The target was a J domain-containing protein from an Alphaproteobacteria bacterium.

Target sequence: MHLTDAILLFRRLGVDVHSLAAHEFTLAYFRLAKKYHPDRGNRDSHELMARINAARTAILKAHQLRRG

Starting nanobody (VHH) binder, numbered sequentially along the chain: QVQLVESGGGLVQAGGSLRLSCAASGYTLSNYDVGWFRQAPGKEREGVAAMSAGGDFTLYADSVKGRFTISRDKGKNTVYLQMDSLKPEDTATYYCAADPPDSWDFADVHWGQGTQVTVSS

Co-folded model of the target and the binder:
């Protein structure tokens, strides 16, 4: 997933990645994962959760490159 | 005032185990999502483990999965982190966090003061 697509996905879910410290982004991710994980009766959300996970990976990778 | 106090840190050899505790005062943790974060010198604070208020959802960092276990004792208002198979890279200050229900502001997250874990080779 491209970084811009990942940022847009999070923004659509109410998370402004640019305004968050790394640990705040982790907290935001946990809130989304809690809401959309397969075991919460939202089984039609499996595709969304996979996209969220891919987006998170792209954002963390970009964050690490900017620091490193 | 709401307070979280971490304990159980210390010096341990690689391969060893520690159990961290986080005790809440001034409120109950039963409605809070809880988590453990860690920060090594010169690094950003990172998430280690988290558990939903009901205990029905847990999440671990890939680097600790299979080695660390988050749990809670709602009757004692305490959250635990069992750390097994410890490695030198686990050396950090460990913080517990309690995330209030229906919060939209991360400034509302309650943090402890931290407990030091040092893993020697």
């Amino acid at each position: 997933m491209h970084l811009t697509d990942a940022i847009l996905l999070f923004r659509r879910l109410g998370v402004d990645v640019h305004s968050l410290a790394a640990h705040e982004f982790t907290l935001a991710y946990f809130r989304l994962a809690k809401k959309y994980h397969p075991d919460r009766g939202n089984r039609d959300s499996h595709e969304l959760m996979a996209r969220i996970n891919a987006a998170r990976t792209a954002i963390l990778k970009a964050h690490q490159l900017r620091r490193g | 005032q709401v307070q979280l106090v971490e304990s159980g840190g210390g010096l341990v050899q690689a391969g060893g185990s520690l159990r961290l505790s986080c005790a809440a005062s001034g409120y109950t943790l039963s409605n809070y999502d809880v988590g453990w974060f860690r920060q090594a010198p010169g690094k950003e604070r990172e998430g280690v483990a988290a558990m939903s208020a009901g205990g029905d959802f847990t999440l671990y960092a890939d680097s600790v999965k299979g080695r660390f276990t988050i749990s809670r004792d709602k009757g004692k208002n305490t959250v635990y982190l069992q750390m097994d198979s410890l490695k030198p890279e686990d050396t950090a200050t460990y913080y517990c966090a309690a995330d209030p229900p229906d919060s939209w502001d991360f400034a509302d997250v309650h943090w402890g003061q931290g407990t030091q874990v040092t893993v020697s080779s």

All structures and outcomes described here were computed predictions, and binding was never measured.

The first design, p.Asp33Asn + p.Leu59Lys, was predicted to impair binding relative to the starting nanobody. Binder Asp33 in CDR1 had touched target Phe30 and formed a salt bridge with target Lys34, while Leu59 in CDR2 had rested against target Tyr29 and Phe30. The variant could not be placed reliably, so any cost of removing the acid or putting a charge beside these rings remained an inference.

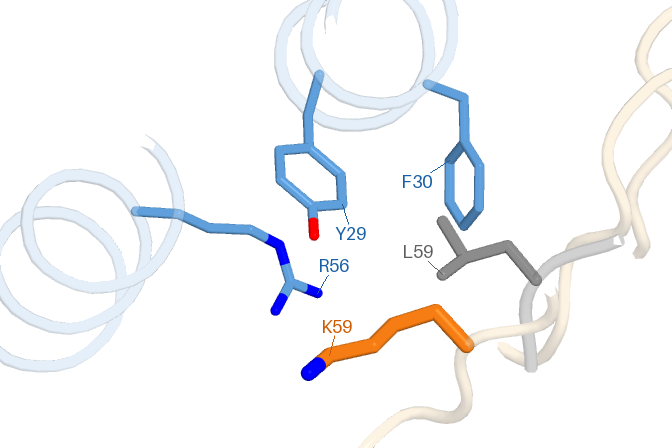
Binder p.Leu59Lys near target Tyr29, Phe30 and Arg56, with the old side chain in gray, the new one in orange and target residues in blue. Here and below, any dashes link polar atoms that lie close in one sampled model; the text follows the consensus of the predictions, so the two can differ.

With p.Asp33Asn + p.Asp99Glu, the model rated the nanobody far less likely to bind. Binder Asp33 and CDR3 residue Asp99 had paired with target Lys34 and Arg31, respectively. The mutations neutralized one acid and lengthened the other, but no dependable complex emerged to show which mattered.

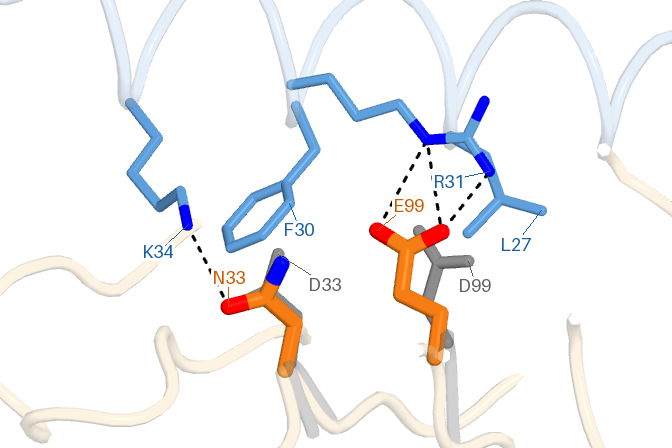
Binder p.Asp33Asn + p.Asp99Glu with target Leu27, Phe30, Arg31 and Lys34.

The CDR3 mutations p.Asp99Trp + p.Val109Leu left predicted binding about the same. Binder Trp99 exchanged the salt bridge to target Arg31 for hydrophobic contact with target Leu27 and Phe30, and binder Leu109 settled against Leu27, which valine had only grazed. Contacts elsewhere were both gained and lost, suggesting an even trade. The starting nanobody was retained.

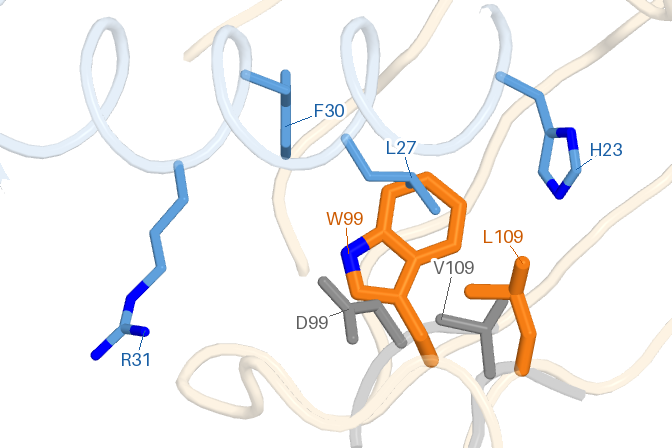
Binder p.Asp99Trp + p.Val109Leu with target His23, Leu27, Phe30 and Arg31.

The combination p.Asp33Asn + p.Phe57Thr was expected to hurt binding severely. In CDR2, Phe57 had spread its ring across target Phe30, Ala33, Lys34 and His37. A small, polar threonine would probably cover less of this surface, and asparagine could not keep the salt bridge to Lys34, although the model found no reliable arrangement to inspect.

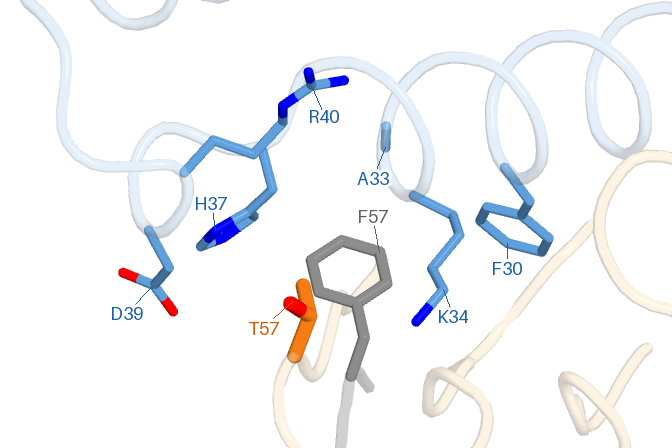
Binder p.Phe57Thr beside target Phe30, Ala33, Lys34 and His37.

A large loss of binding was predicted for p.Asp33Tyr + p.Val109Met. A bulky, neutral ring replaced the binder acid facing target Lys34, and methionine replaced a valine that had scarcely reached target Leu27 and Arg31. Crowding at binder position 33 was plausible, but the variant's placement was too uncertain to confirm it.

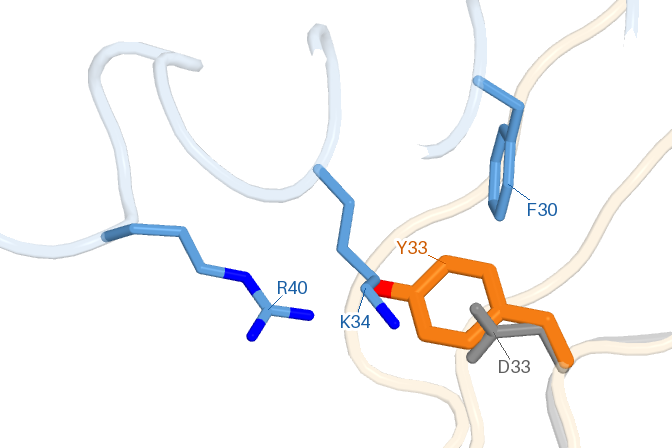
Binder p.Asp33Tyr, laid onto the earlier design's pose, with target Phe30, Lys34 and Arg40.

Introducing p.Ala50Pro + p.Asp99Tyr was expected neither to help nor to hurt. Pro50 in CDR2 touched target Phe30 as alanine had, while binder Tyr99 lay against target Leu27 instead of pairing with Arg31. Framework Glu44 and Arg45 gained hydrogen bonds to the target backbone, but some packing on target Lys34 and Arg31 disappeared. These changes seemed to cancel, and neither mutation was kept.

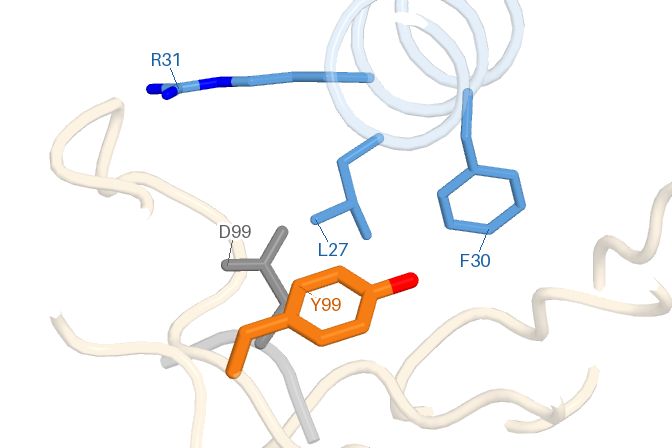
Binder p.Asp99Tyr with target Leu27, Phe30 and Arg31.

The design carrying p.Ser52Asp + p.Val109Trp was less likely to bind, by the model. Ser52 in CDR2 had contacted target Lys34, so an acid there appeared complementary, whereas tryptophan added considerable bulk near target Leu27 and Arg31. Without a trustworthy structure, the contacts could not explain the decline.

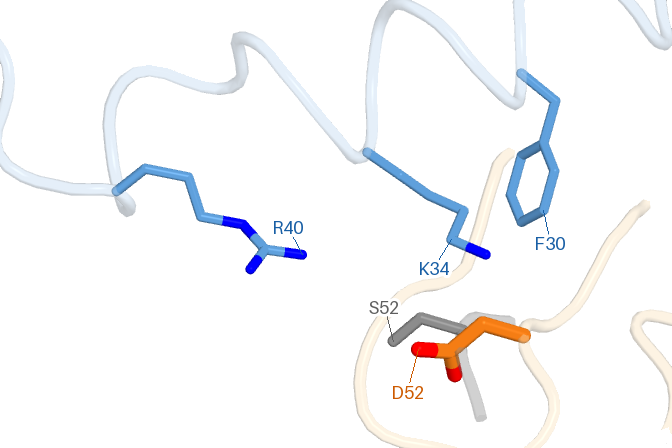
Binder p.Ser52Asp near target Phe30, Lys34 and Arg40.

Predicted binding was essentially unchanged by p.Asp56Tyr + p.Leu59Arg in CDR2. Binder Tyr56 gave up the salt bridge to target Arg40 and lay against that residue and Lys34. Binder Arg59 preserved contact with target Tyr29 and Phe30 and added a hydrogen bond to Tyr29. Long basic side chains also offer nonpolar surface, which may have made both exchanges tolerable. The starting nanobody remained the best design so far.

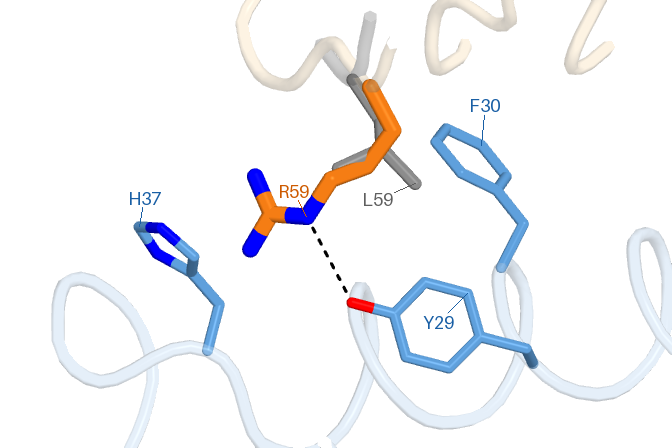
Binder p.Leu59Arg with target Tyr29, Phe30 and His37.

The CDR2 mutations p.Ala50Leu + p.Leu59Phe were predicted to improve binding. Binder Leu50 presented a larger hydrophobic side chain to target Phe30. Binder Phe59 kept leucine's contacts with target Tyr29 and Phe30 and extended to Thr26 and Arg56. Fuller coverage of this aromatic helical surface was a likely explanation, although neither mutation was tested alone. Both were carried forward in the new best design so far.

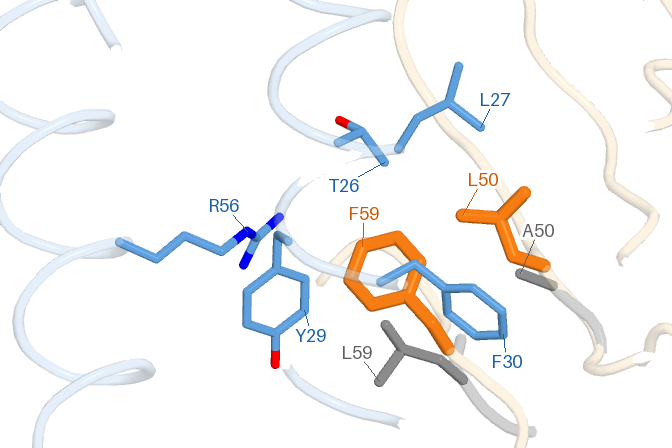
Binder p.Ala50Leu + p.Leu59Phe with target Thr26, Leu27, Tyr29, Phe30 and Arg56.

On that background, p.Asp33Glu + p.Trp104Tyr was predicted to impair binding greatly. Binder Glu33 retained both the contact with target Phe30 and the salt bridge to Lys34. In CDR3, Tyr104 brushed target Arg31, where tryptophan had made no consistent contact. Binder Ser52 lost its packing against target Lys34, but these modest differences did not account for so large a drop.

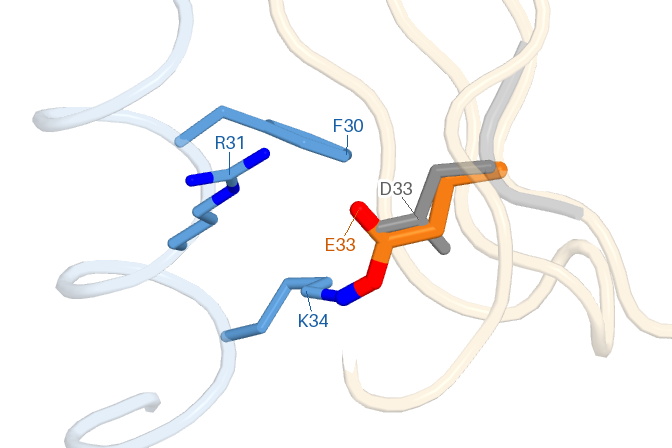
Binder p.Asp33Glu with target Phe30, Arg31 and Lys34.

The combination p.Ser103Asp + p.Trp104Ala in CDR3 was expected to help. Binder Asp103, like the serine before it, only skimmed target Arg31. Binder Ala104 formed a backbone hydrogen bond to that arginine, whereas tryptophan had lacked a stable target partner. The smaller side chain may have let the loop approach, and the added negative charge may have suited the arginine, but their contributions were not separated. This became the best design so far.

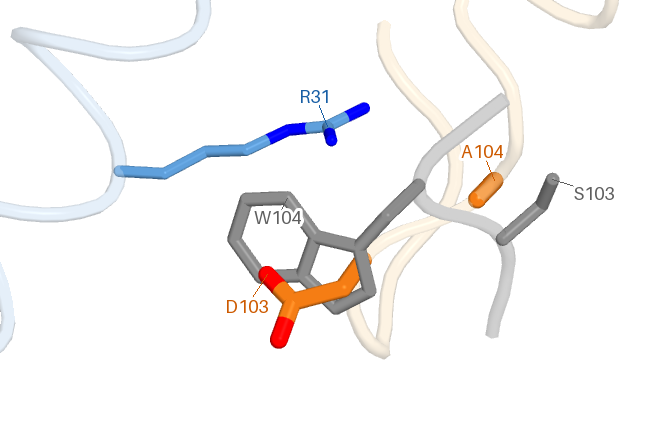
Binder p.Ser103Asp + p.Trp104Ala beside target Arg31, with the old binder laid onto the new pose.

Relative to this design, p.Phe57Thr + p.Ala104Trp made binding less likely in the model. Binder Thr57 still touched target Phe30, Lys34 and His37 but no longer reached Ala33. The restored binder Trp104 leaned on target Ala28 and Arg31, and the backbone hydrogen bond to Arg31 passed to binder Asp103. Reduced coverage by CDR2, a rearranged CDR3 or both could have been responsible.

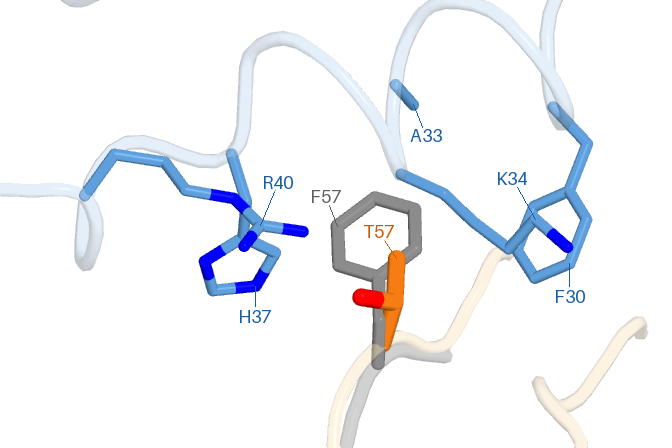
Binder p.Phe57Thr with target Phe30, Ala33, Lys34, His37 and Arg40.

For p.Ser52Trp + p.Phe57Ser, the model predicted sharply impaired binding. Binder Trp52 expanded from serine's contacts with target Phe30 and Lys34 to include Ala33 and His37, the patch that binder Phe57 had occupied. Binder Ser57 kept only marginal contact with His37, and binder Phe59 lost target Thr26. A ring supplied from another position apparently could not replace the original fit.

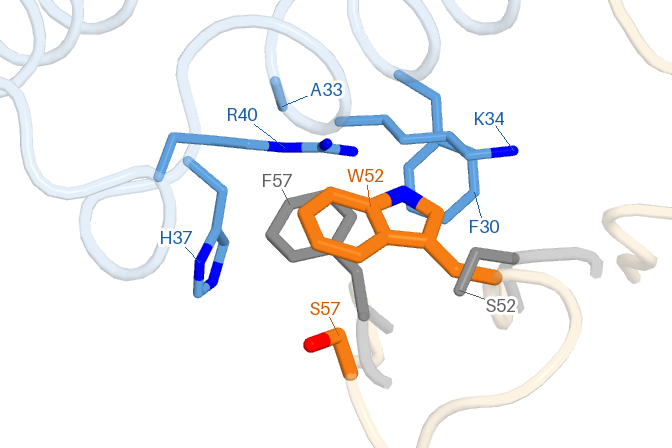
Binder p.Ser52Trp + p.Phe57Ser with target Phe30, Ala33, Lys34, His37 and Arg40.

The design with p.Asp33Ser + p.Phe57Leu was about as likely to bind as the best design so far, by the model. Binder Ser33 stayed against target Phe30 and replaced the salt bridge to Lys34 with a hydrogen bond. Binder Leu57 reached the same target residues as phenylalanine. A small polar residue and a sizeable aliphatic one thus appeared adequate at these respective positions, although neither was adopted.

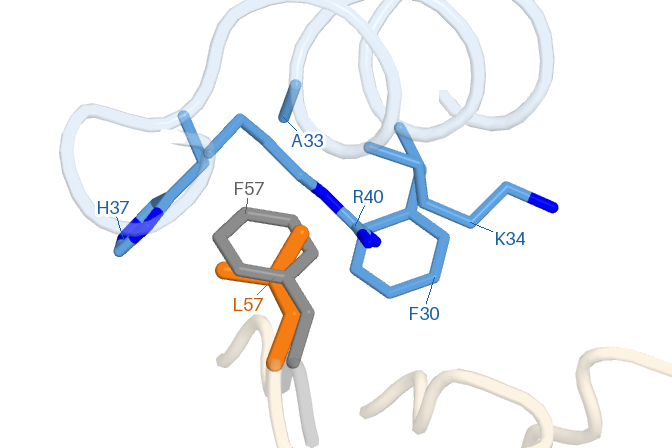
Binder p.Phe57Leu beside target Phe30, Ala33, Lys34, His37 and Arg40.

Introducing p.Phe59Tyr + p.Phe106Asp was expected to hurt binding badly. Binder Tyr59 maintained contact with target Thr26, Tyr29 and Phe30 and hydrogen-bonded to Arg56. In CDR3, Phe106 had nestled among target Leu20, Glu24, Leu27, Ala28 and Arg31, but Asp106 made no lasting contact. Binder Ala104 also lost its hydrogen bond, and some framework packing disappeared. Replacing a hydrophobic anchor with an acid near target Glu24 was the likelier cause, though it was not isolated.

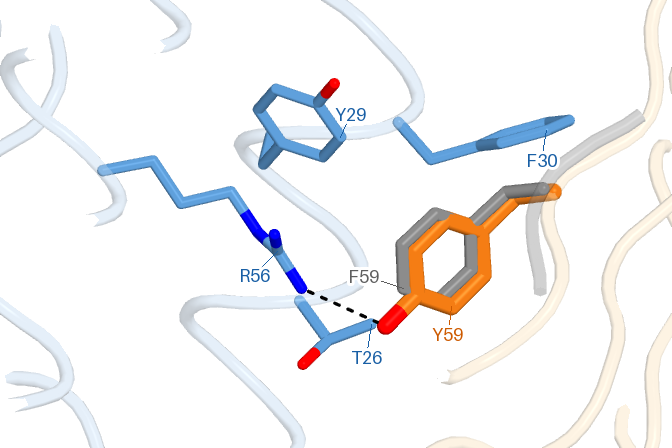
Binder p.Phe59Tyr with target Thr26, Tyr29, Phe30 and Arg56.

The mutations p.Thr58Phe + p.Ala104Glu were predicted to impair binding. Phe58 in CDR2 hardly reached target Phe30, much like threonine. Binder Glu104 only grazed target Arg31 despite its complementary charge, and the backbone hydrogen bond shifted to binder Asp103. Framework Glu44 gained a salt bridge with target Arg67, so the contacts offered no clear reason for the decline.

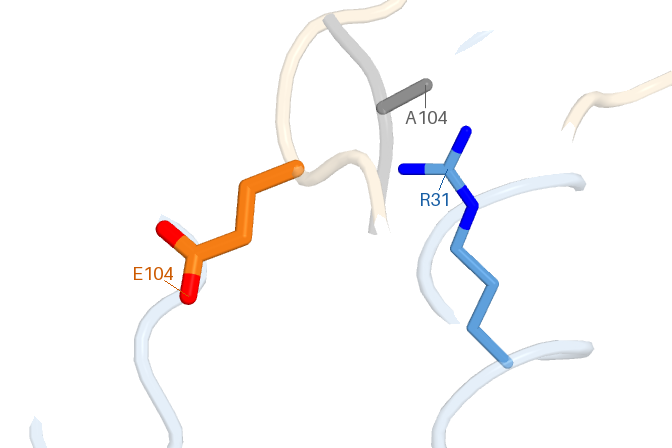
Binder p.Ala104Glu beside target Arg31, with the old binder laid onto the new pose.

The best design overall carried p.Ala50Leu + p.Leu59Phe + p.Ser103Asp + p.Trp104Ala. By the model, it was far more likely to bind than the starting nanobody, and its interface was predicted with moderate confidence.

Final sequence: QVQLVESGGGLVQAGGSLRLSCAASGYTLSNYDVGWFRQAPGKEREGVALMSAGGDFTFYADSVKGRFTISRDKGKNTVYLQMDSLKPEDTATYYCAADPPDDADFADVHWGQGTQVTVSS

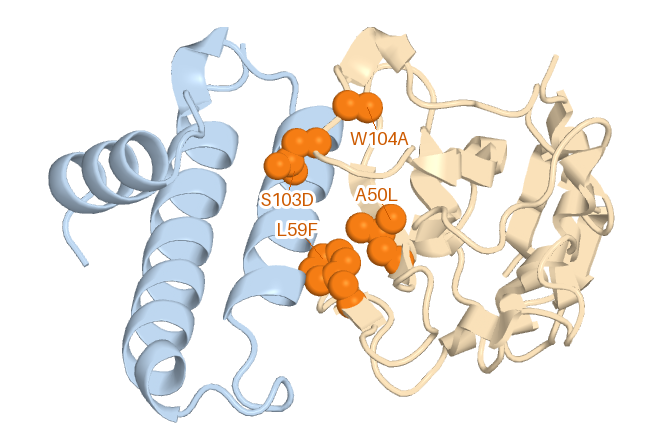
The whole final complex, with the target in pale blue, the binder in pale orange and side chains that differ from the start as orange spheres.

Taken together, the predictions favored hydrophobic coverage of the target's helical face from His23 to Lys34, with polar partners for its basic residues. Because mutations were always paired, preferences at single positions remained inferences. Binder Leu50, Phe57 and Phe59 surrounded target Phe30, and binder Phe106 covered the patch around target Leu27. Framework Phe37, Arg45 and Trp111 met target His23, while framework Glu44 hydrogen-bonded to target His63. Binder Asp33, Asp56 and Asp99 paired with target Lys34, Arg40 and Arg31, respectively, although each salt bridge could be exchanged for other contacts in designs with no clear predicted loss.

For a binder to this site, the predictions therefore favored leucine at position 50 with phenylalanine at 59, phenylalanine or leucine at 57, and a hydrophobic ring at 106. They also favored a short hydrogen-bonding side chain, aspartate or serine, at 33, and aspartate at 103 with a small alanine at 104, whose backbone reached target Arg31. The features to avoid, on these predictions, were small polar residues at binder position 57, an acid at 106, larger side chains at 104, and asparagine, glutamate or tyrosine at 33.